# Designing a minibinder for a GST N-terminal domain-containing protein

The target is a GST N-terminal domain-containing protein from Pseudomonadota.

Target sequence: MQLIGMLDSPYVRRVAISLQLLGIPFEHRSISVFSTFEQFRQINPVVKAPSLVCDDGEVLMESSLILDYAEALAAPRKSLMPAAIGERQHVLRVIGLSLAACEKSVQIVYERNLRPAEKQHEPWVDRVQGSCLPPIRLWSRNCAASLWQWTATTSIKLVYQLRWRGSSRR

Starting minibinder: SSSSSYDLVIVTFLSSLLFLIKYNEEDLYIFANDFGVPVDPDESPDSLKEKVLEIAKDNIKELTGDDDEELIKAIEELIKV

However plausible they seem, all structures and binding effects here are computed predictions, not measurements.

## The first helix and the loop before it

Q: What does Phe19Val/Ile60Val, in the binder's first and third helices, do to the starting design?

A: Predicted binding is weaker. Phe19 lies against target Pro10, Ser105 and Val106, whereas valine reaches only Pro10. The pose shifts, and binder Ser16 loses target Trp139. Position 60 has no lasting target contact in either form. Removing the ring is the likelier cause, though the mutations are not tested separately.

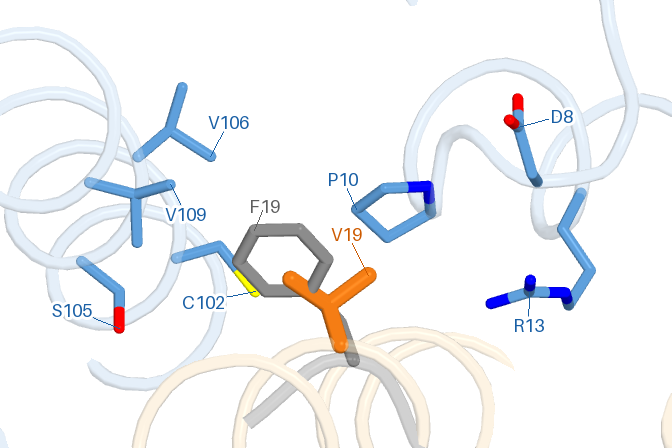
Phe19Val near target Pro10, Ser105 and Val106, with the old side chain gray, the new one orange and target residues blue. Throughout, dashed lines are the polar contacts of just the one model drawn; the text counts only contacts that most of the models share.

Q: How does Ser3Pro, in the binder's opening loop, fare?

A: Predicted binding is essentially unchanged, so the starting sequence remains the working design. Serine only grazes target Ala83, and proline only grazes target Ser79 and Met81. Such a peripheral position seems to contribute little either way.

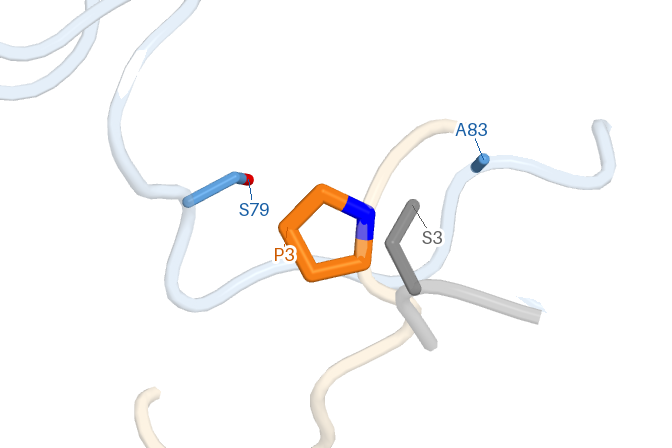
Ser3Pro with target Ser79 and Ala83.

## The second helix and the interface edges

Q: What follows from Asp34Glu in the binder's second helix?

A: There is no clear predicted gain or loss, and Asp34 stays. Aspartate rests against target Ser140 and hydrogen-bonds to it, while the longer glutamate merely brushes it. That bond appears dispensable, at least when a similar acidic residue takes over.

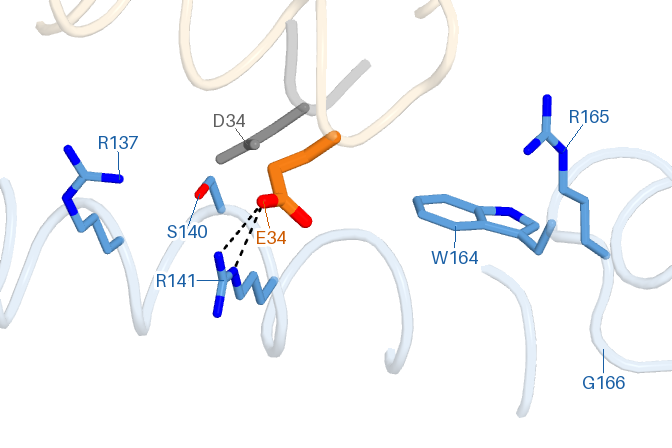
Asp34Glu with target Arg137, Ser140 and Arg141.

Q: What about Tyr6His/Ile30Val, in the opening loop and second helix?

A: Predicted binding holds about level, and neither mutation is kept. Tyr6 sits against target Pro82 and Val91 and hydrogen-bonds to target Glu87, all of which histidine only skims. Position 30 trades packing against target Arg137 for a faint touch on Arg141. In the shifted pose, binder Leu17 loses target Trp139, but binder Ser16 gains a hydrogen bond to the backbone of target Ser98, which may offset the losses.

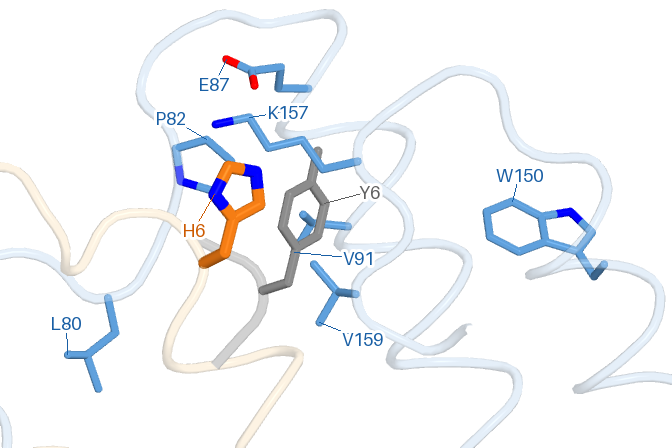
Tyr6His with target Pro82, Glu87 and Val91.

## The third and fourth helices

Q: How does the binder respond to Asn33Gly/Asn59Phe, in its second and third helices?

A: The pair brings a predicted loss and is dropped. Asn59 contacts target Trp148, and phenylalanine adds target Leu147 and Ile156 as the pose moves. Position 33 makes no steady target contact before or after. The added packing does not explain the loss. Flexible glycine may destabilize the second helix, but either mutation could be responsible.

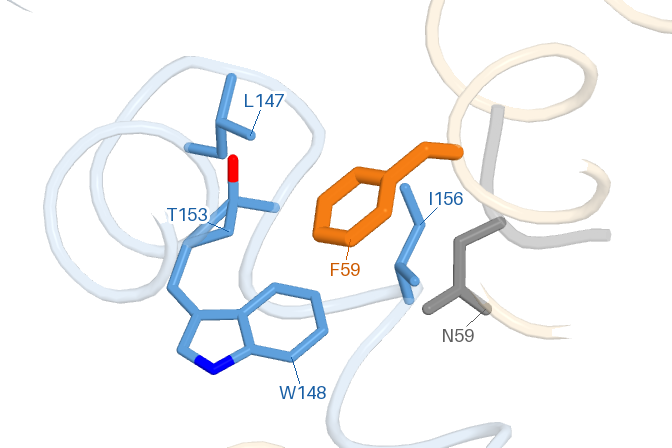
Asn59Phe with target Leu147, Trp148 and Ile156, the old binder laid onto the new pose.

Q: What is the effect of Asn59Arg/Leu78Tyr, in the third and fourth helices?

A: Predicted binding is stronger, and this becomes the working design. Arg59 keeps the contact with target Trp148. Where Leu78 met target Arg13 and Ile17, Tyr78 lies against target Leu7, Ala16, Ile17 and Gln20, hydrogen-bonds to Gln20 and forms a backbone hydrogen bond with Arg13. The pose adjusts, binder Asn24 bonds to target Ser105, and binder Ala74 reaches target Gln20. Tyrosine's broad ring and polar tip plausibly suit this mixed surface, but the credit cannot be divided between the mutations.

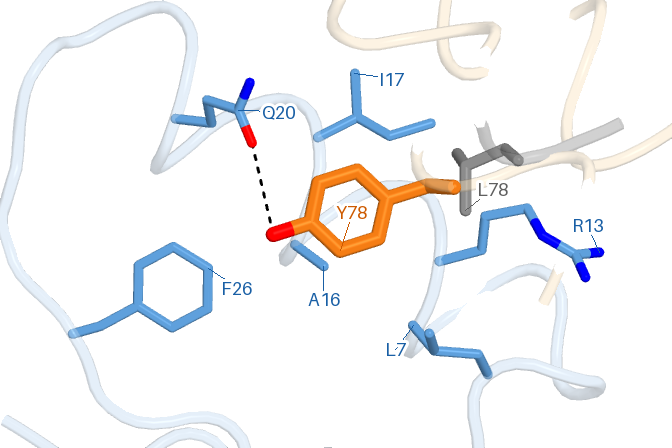
Leu78Tyr with target Leu7, Arg13, Ala16, Ile17 and Gln20.

## Around the start of the first helix

Q: What happens with Val9Ala, early in the binder's first helix?

A: The result is a predicted gain, and Ala9 joins the working design. Valine presses against target Val91, Val94, Ile95 and Leu147, while alanine makes only glancing contact with the first three. Elsewhere, binder Ile79 settles against target Arg13 and Ile17, although binder Ala74 and Tyr78 stop packing against target Gln20. Alanine favors helices more than β-branched valine does, and its smaller size may let the binder seat better.

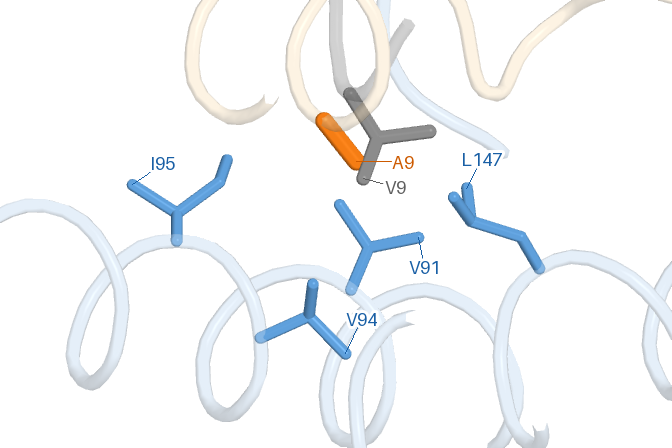
Val9Ala with target Val91, Val94, Ile95 and Leu147.

Q: How does Ser5Pro in the opening loop compare with the working design?

A: It weakens predicted binding, so Ser5 stays. Serine lightly touches target Leu80, Met81 and Pro82. Proline sits more firmly on Pro82, and binder Phe13 gains target Trp148. However, binder Asp7 loses its backbone hydrogen bond with target Leu80, and binder Tyr6 stops packing against target Glu87. Replacing serine seems to pull the neighboring residues out of position.

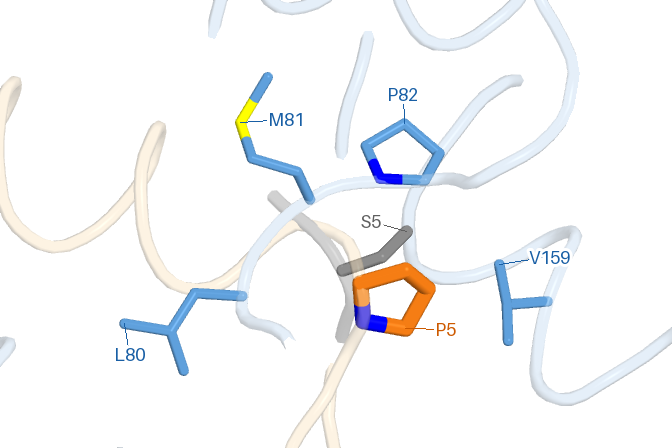
Ser5Pro with target Leu80, Met81 and Pro82.

## The region around target Trp139 and Trp148

Q: What does Arg59Asp do in the binder's third helix?

A: Predicted binding is weaker, and Arg59 is retained. Arginine lies against target Trp148, whereas aspartate finds no stable partner. The pose shifts, and binder Phe13 loses target Leu147. A short, negatively charged side chain is probably a poor match for the tryptophan ring. Contact alone may not suffice, though, since Phe59 also reached that ring in a pair with a predicted loss.

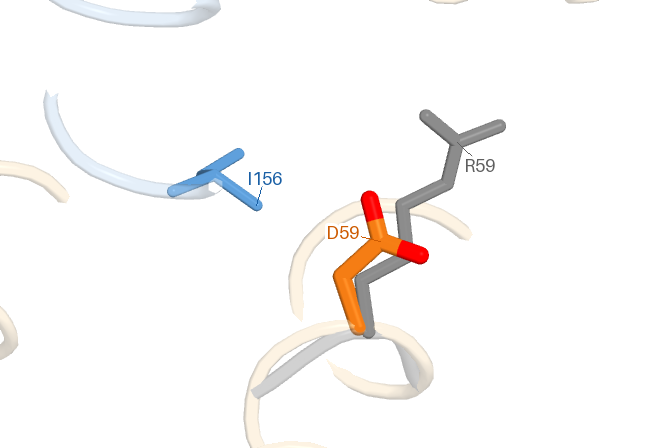
Arg59Asp with target Ile156, the old binder laid onto the new pose.

Q: How does Asp34Gly in the second helix turn out?

A: It gives a predicted loss and is set aside. The packing and hydrogen bond with target Ser140 disappear, and glycine only brushes target Trp148, though binder Ala74 regains target Gln20. Glutamate gave up the same bond without a clear penalty, so the likelier explanation is that glycine loosens the helix or leaves too little side chain here.

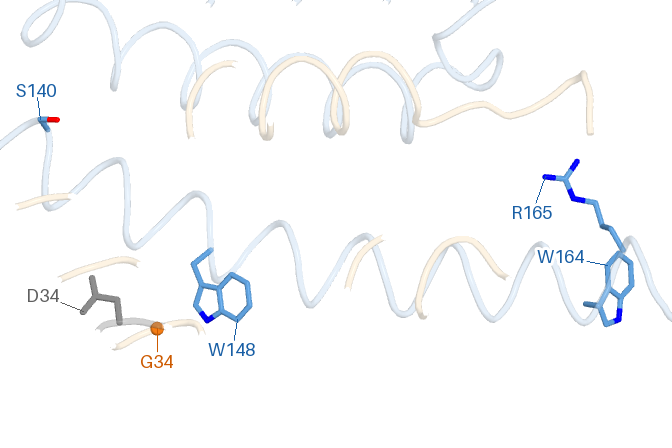
Asp34Gly with target Ser140 and Trp148.

Q: What comes of Phe13Tyr/Ala74Leu, in the first and fourth helices?

A: Predicted binding is much weaker, and both are rejected. Phe13 nestles among target Trp139, Cys143 and Leu147, and tyrosine loses Leu147. Leu74 keeps alanine's contact with target Leu21 and adds Gln20, but binder Glu77 loses its hydrogen bond to Gln20. Binder Tyr6 also stops packing against target Pro82 and Glu87, while binder Val81 gains target Leu7. A hydroxyl in a nonpolar site could be to blame, as could crowding by leucine.

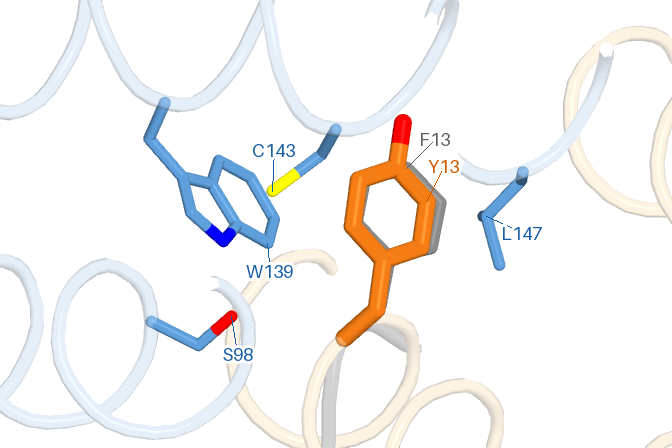
Phe13Tyr with target Trp139, Cys143 and Leu147.

Q: What about Gly36Asp, in the loop after the binder's second helix?

A: Predicted binding stays about the same, and the working design keeps Gly36. Neither residue holds a contact with the target, so the added charge apparently has little to act on.

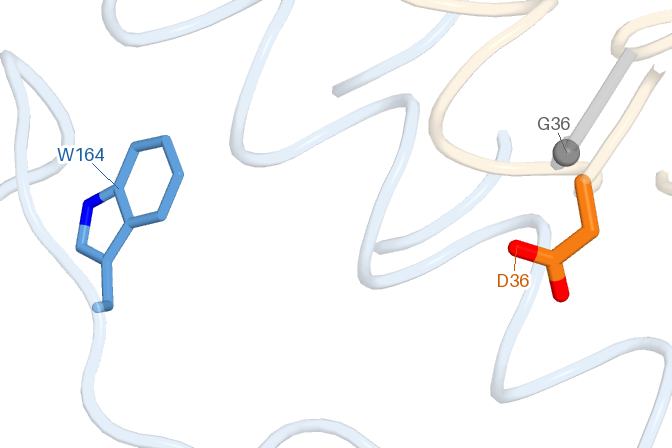
Gly36Asp with target Trp164.

## Along the first helix and its leading loop

Q: How does Val11Ile in the binder's first helix fare?

A: The mutation leads to a predicted loss and is not kept. Isoleucine preserves valine's contacts with target Arg14 and Ile17 and extends to Leu21. Meanwhile, binder Ile79 loses target Arg13 and Ile17. Even one extra carbon may be enough to push the binder's far end off this shared surface.

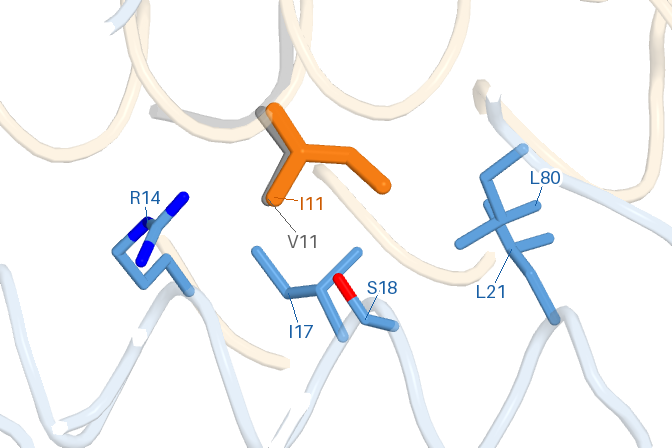
Val11Ile with target Arg14, Ile17 and Leu21.

Q: What is the outcome of Leu8Phe/Phe35Ile, in the first and second helices?

A: There is a large predicted loss, so the working design stands. Phe8 keeps leucine's contacts with target Leu80 and Met81, including the backbone hydrogen bond to Leu80, but exchanges target Ile95 for Leu67. Ile35 reaches target Trp148, where Phe35 had no consistent contact. Binder Ile79 again loses target Arg13 and Ile17. The ring at position 8 may be too bulky, or removing Phe35 may disturb the binder's own fold.

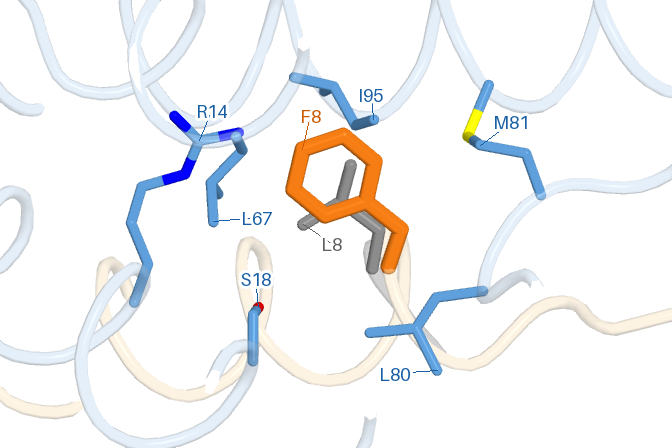
Leu8Phe with target Leu67, Leu80, Met81 and Ile95.

Q: What does Ser15Gln do in the middle of the first helix?

A: Predicted binding is far weaker, and Ser15 stays. Serine fits against target Pro10, Arg13 and Arg14. Glutamine keeps these, adds target Ile17 and hydrogen-bonds to Arg13. But the pose shifts: binder Leu18 and Ile79 lose Arg13, and binder Tyr78 loses its backbone hydrogen bond with it. A new bond from binder Ser5 to the backbone of target Ser79 does not make up for this. The longer side chain probably wedges into a space suited to a small one.

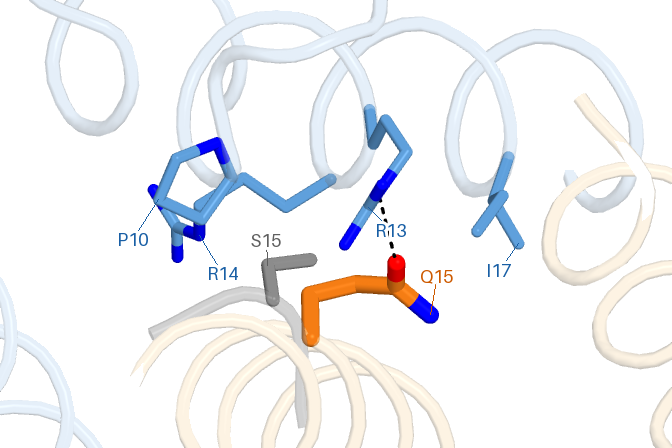
Ser15Gln with target Pro10, Arg13, Arg14 and Ile17.

Q: How does Ser5Ala in the opening loop compare?

A: It yields a predicted loss and is discarded. Alanine replaces serine's light contacts with packing against target Pro82, and in the shifted pose binder Ser4 bonds to the backbone of target Ser79. Binder Tyr6 stops packing against target Pro82 and Glu87, and binder Asp7 loses its backbone bond with target Leu80. Since proline disrupts the same neighbors, rigidity alone is an unlikely explanation. Serine's hydroxyl may help shape the entry into the helix.

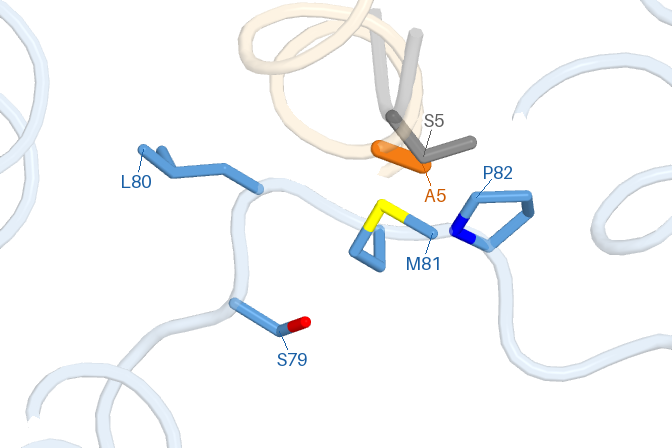
Ser5Ala with target Ser79, Leu80, Met81 and Pro82.

## What the target favors

The best design carries Val9Ala/Asn59Arg/Leu78Tyr. Its predicted binding is much stronger than that of the starting design, and its interface is modelled with confidence.

Final minibinder: SSSSSYDLAIVTFLSSLLFLIKYNEEDLYIFANDFGVPVDPDESPDSLKEKVLEIAKDRIKELTGDDDEELIKAIEEYIKV

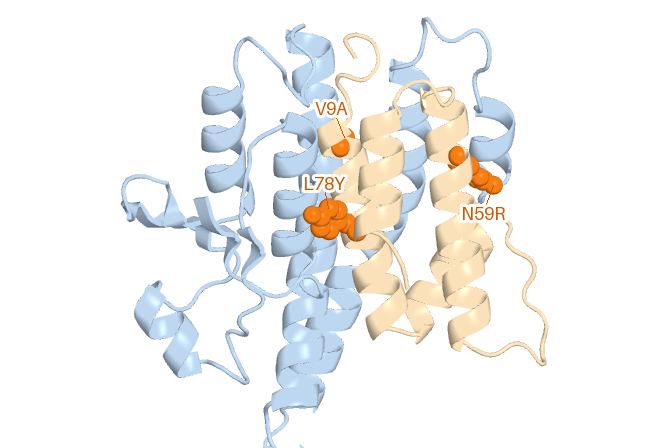
The final complex, with the target pale blue, the binder pale orange and side chains that differ from the start shown as orange spheres.

The predictions favor an interface built on the binder's first helix. Its Asp7 and Leu8 form backbone hydrogen bonds with target Leu80, apparently supported by serine at position 5, and its Thr12 bonds to target Arg14. Binder positions 9, 11 and 15 prefer compact side chains: alanine, valine and serine. Phenylalanines at binder positions 13 and 19 seem worth keeping, the former against target Trp139, Cys143 and Leu147, the latter against target Pro10, Ser105 and Val106.

Beyond that helix, the modelled preference is for binder Tyr78 and Ile79 beside target Arg13 and Ile17, arginine over aspartate at position 59 beside target Trp148, and aspartate or glutamate at position 34. Binder positions 3 and 36 tolerate the mutations tried.

The predictions argue against glycine within the second helix, nonpolar replacements for binder Ser5, and extra bulk near target Arg13 and Ile17 from the first helix. A mutation that adds contacts of its own can still give a predicted loss when it displaces those of its neighbors.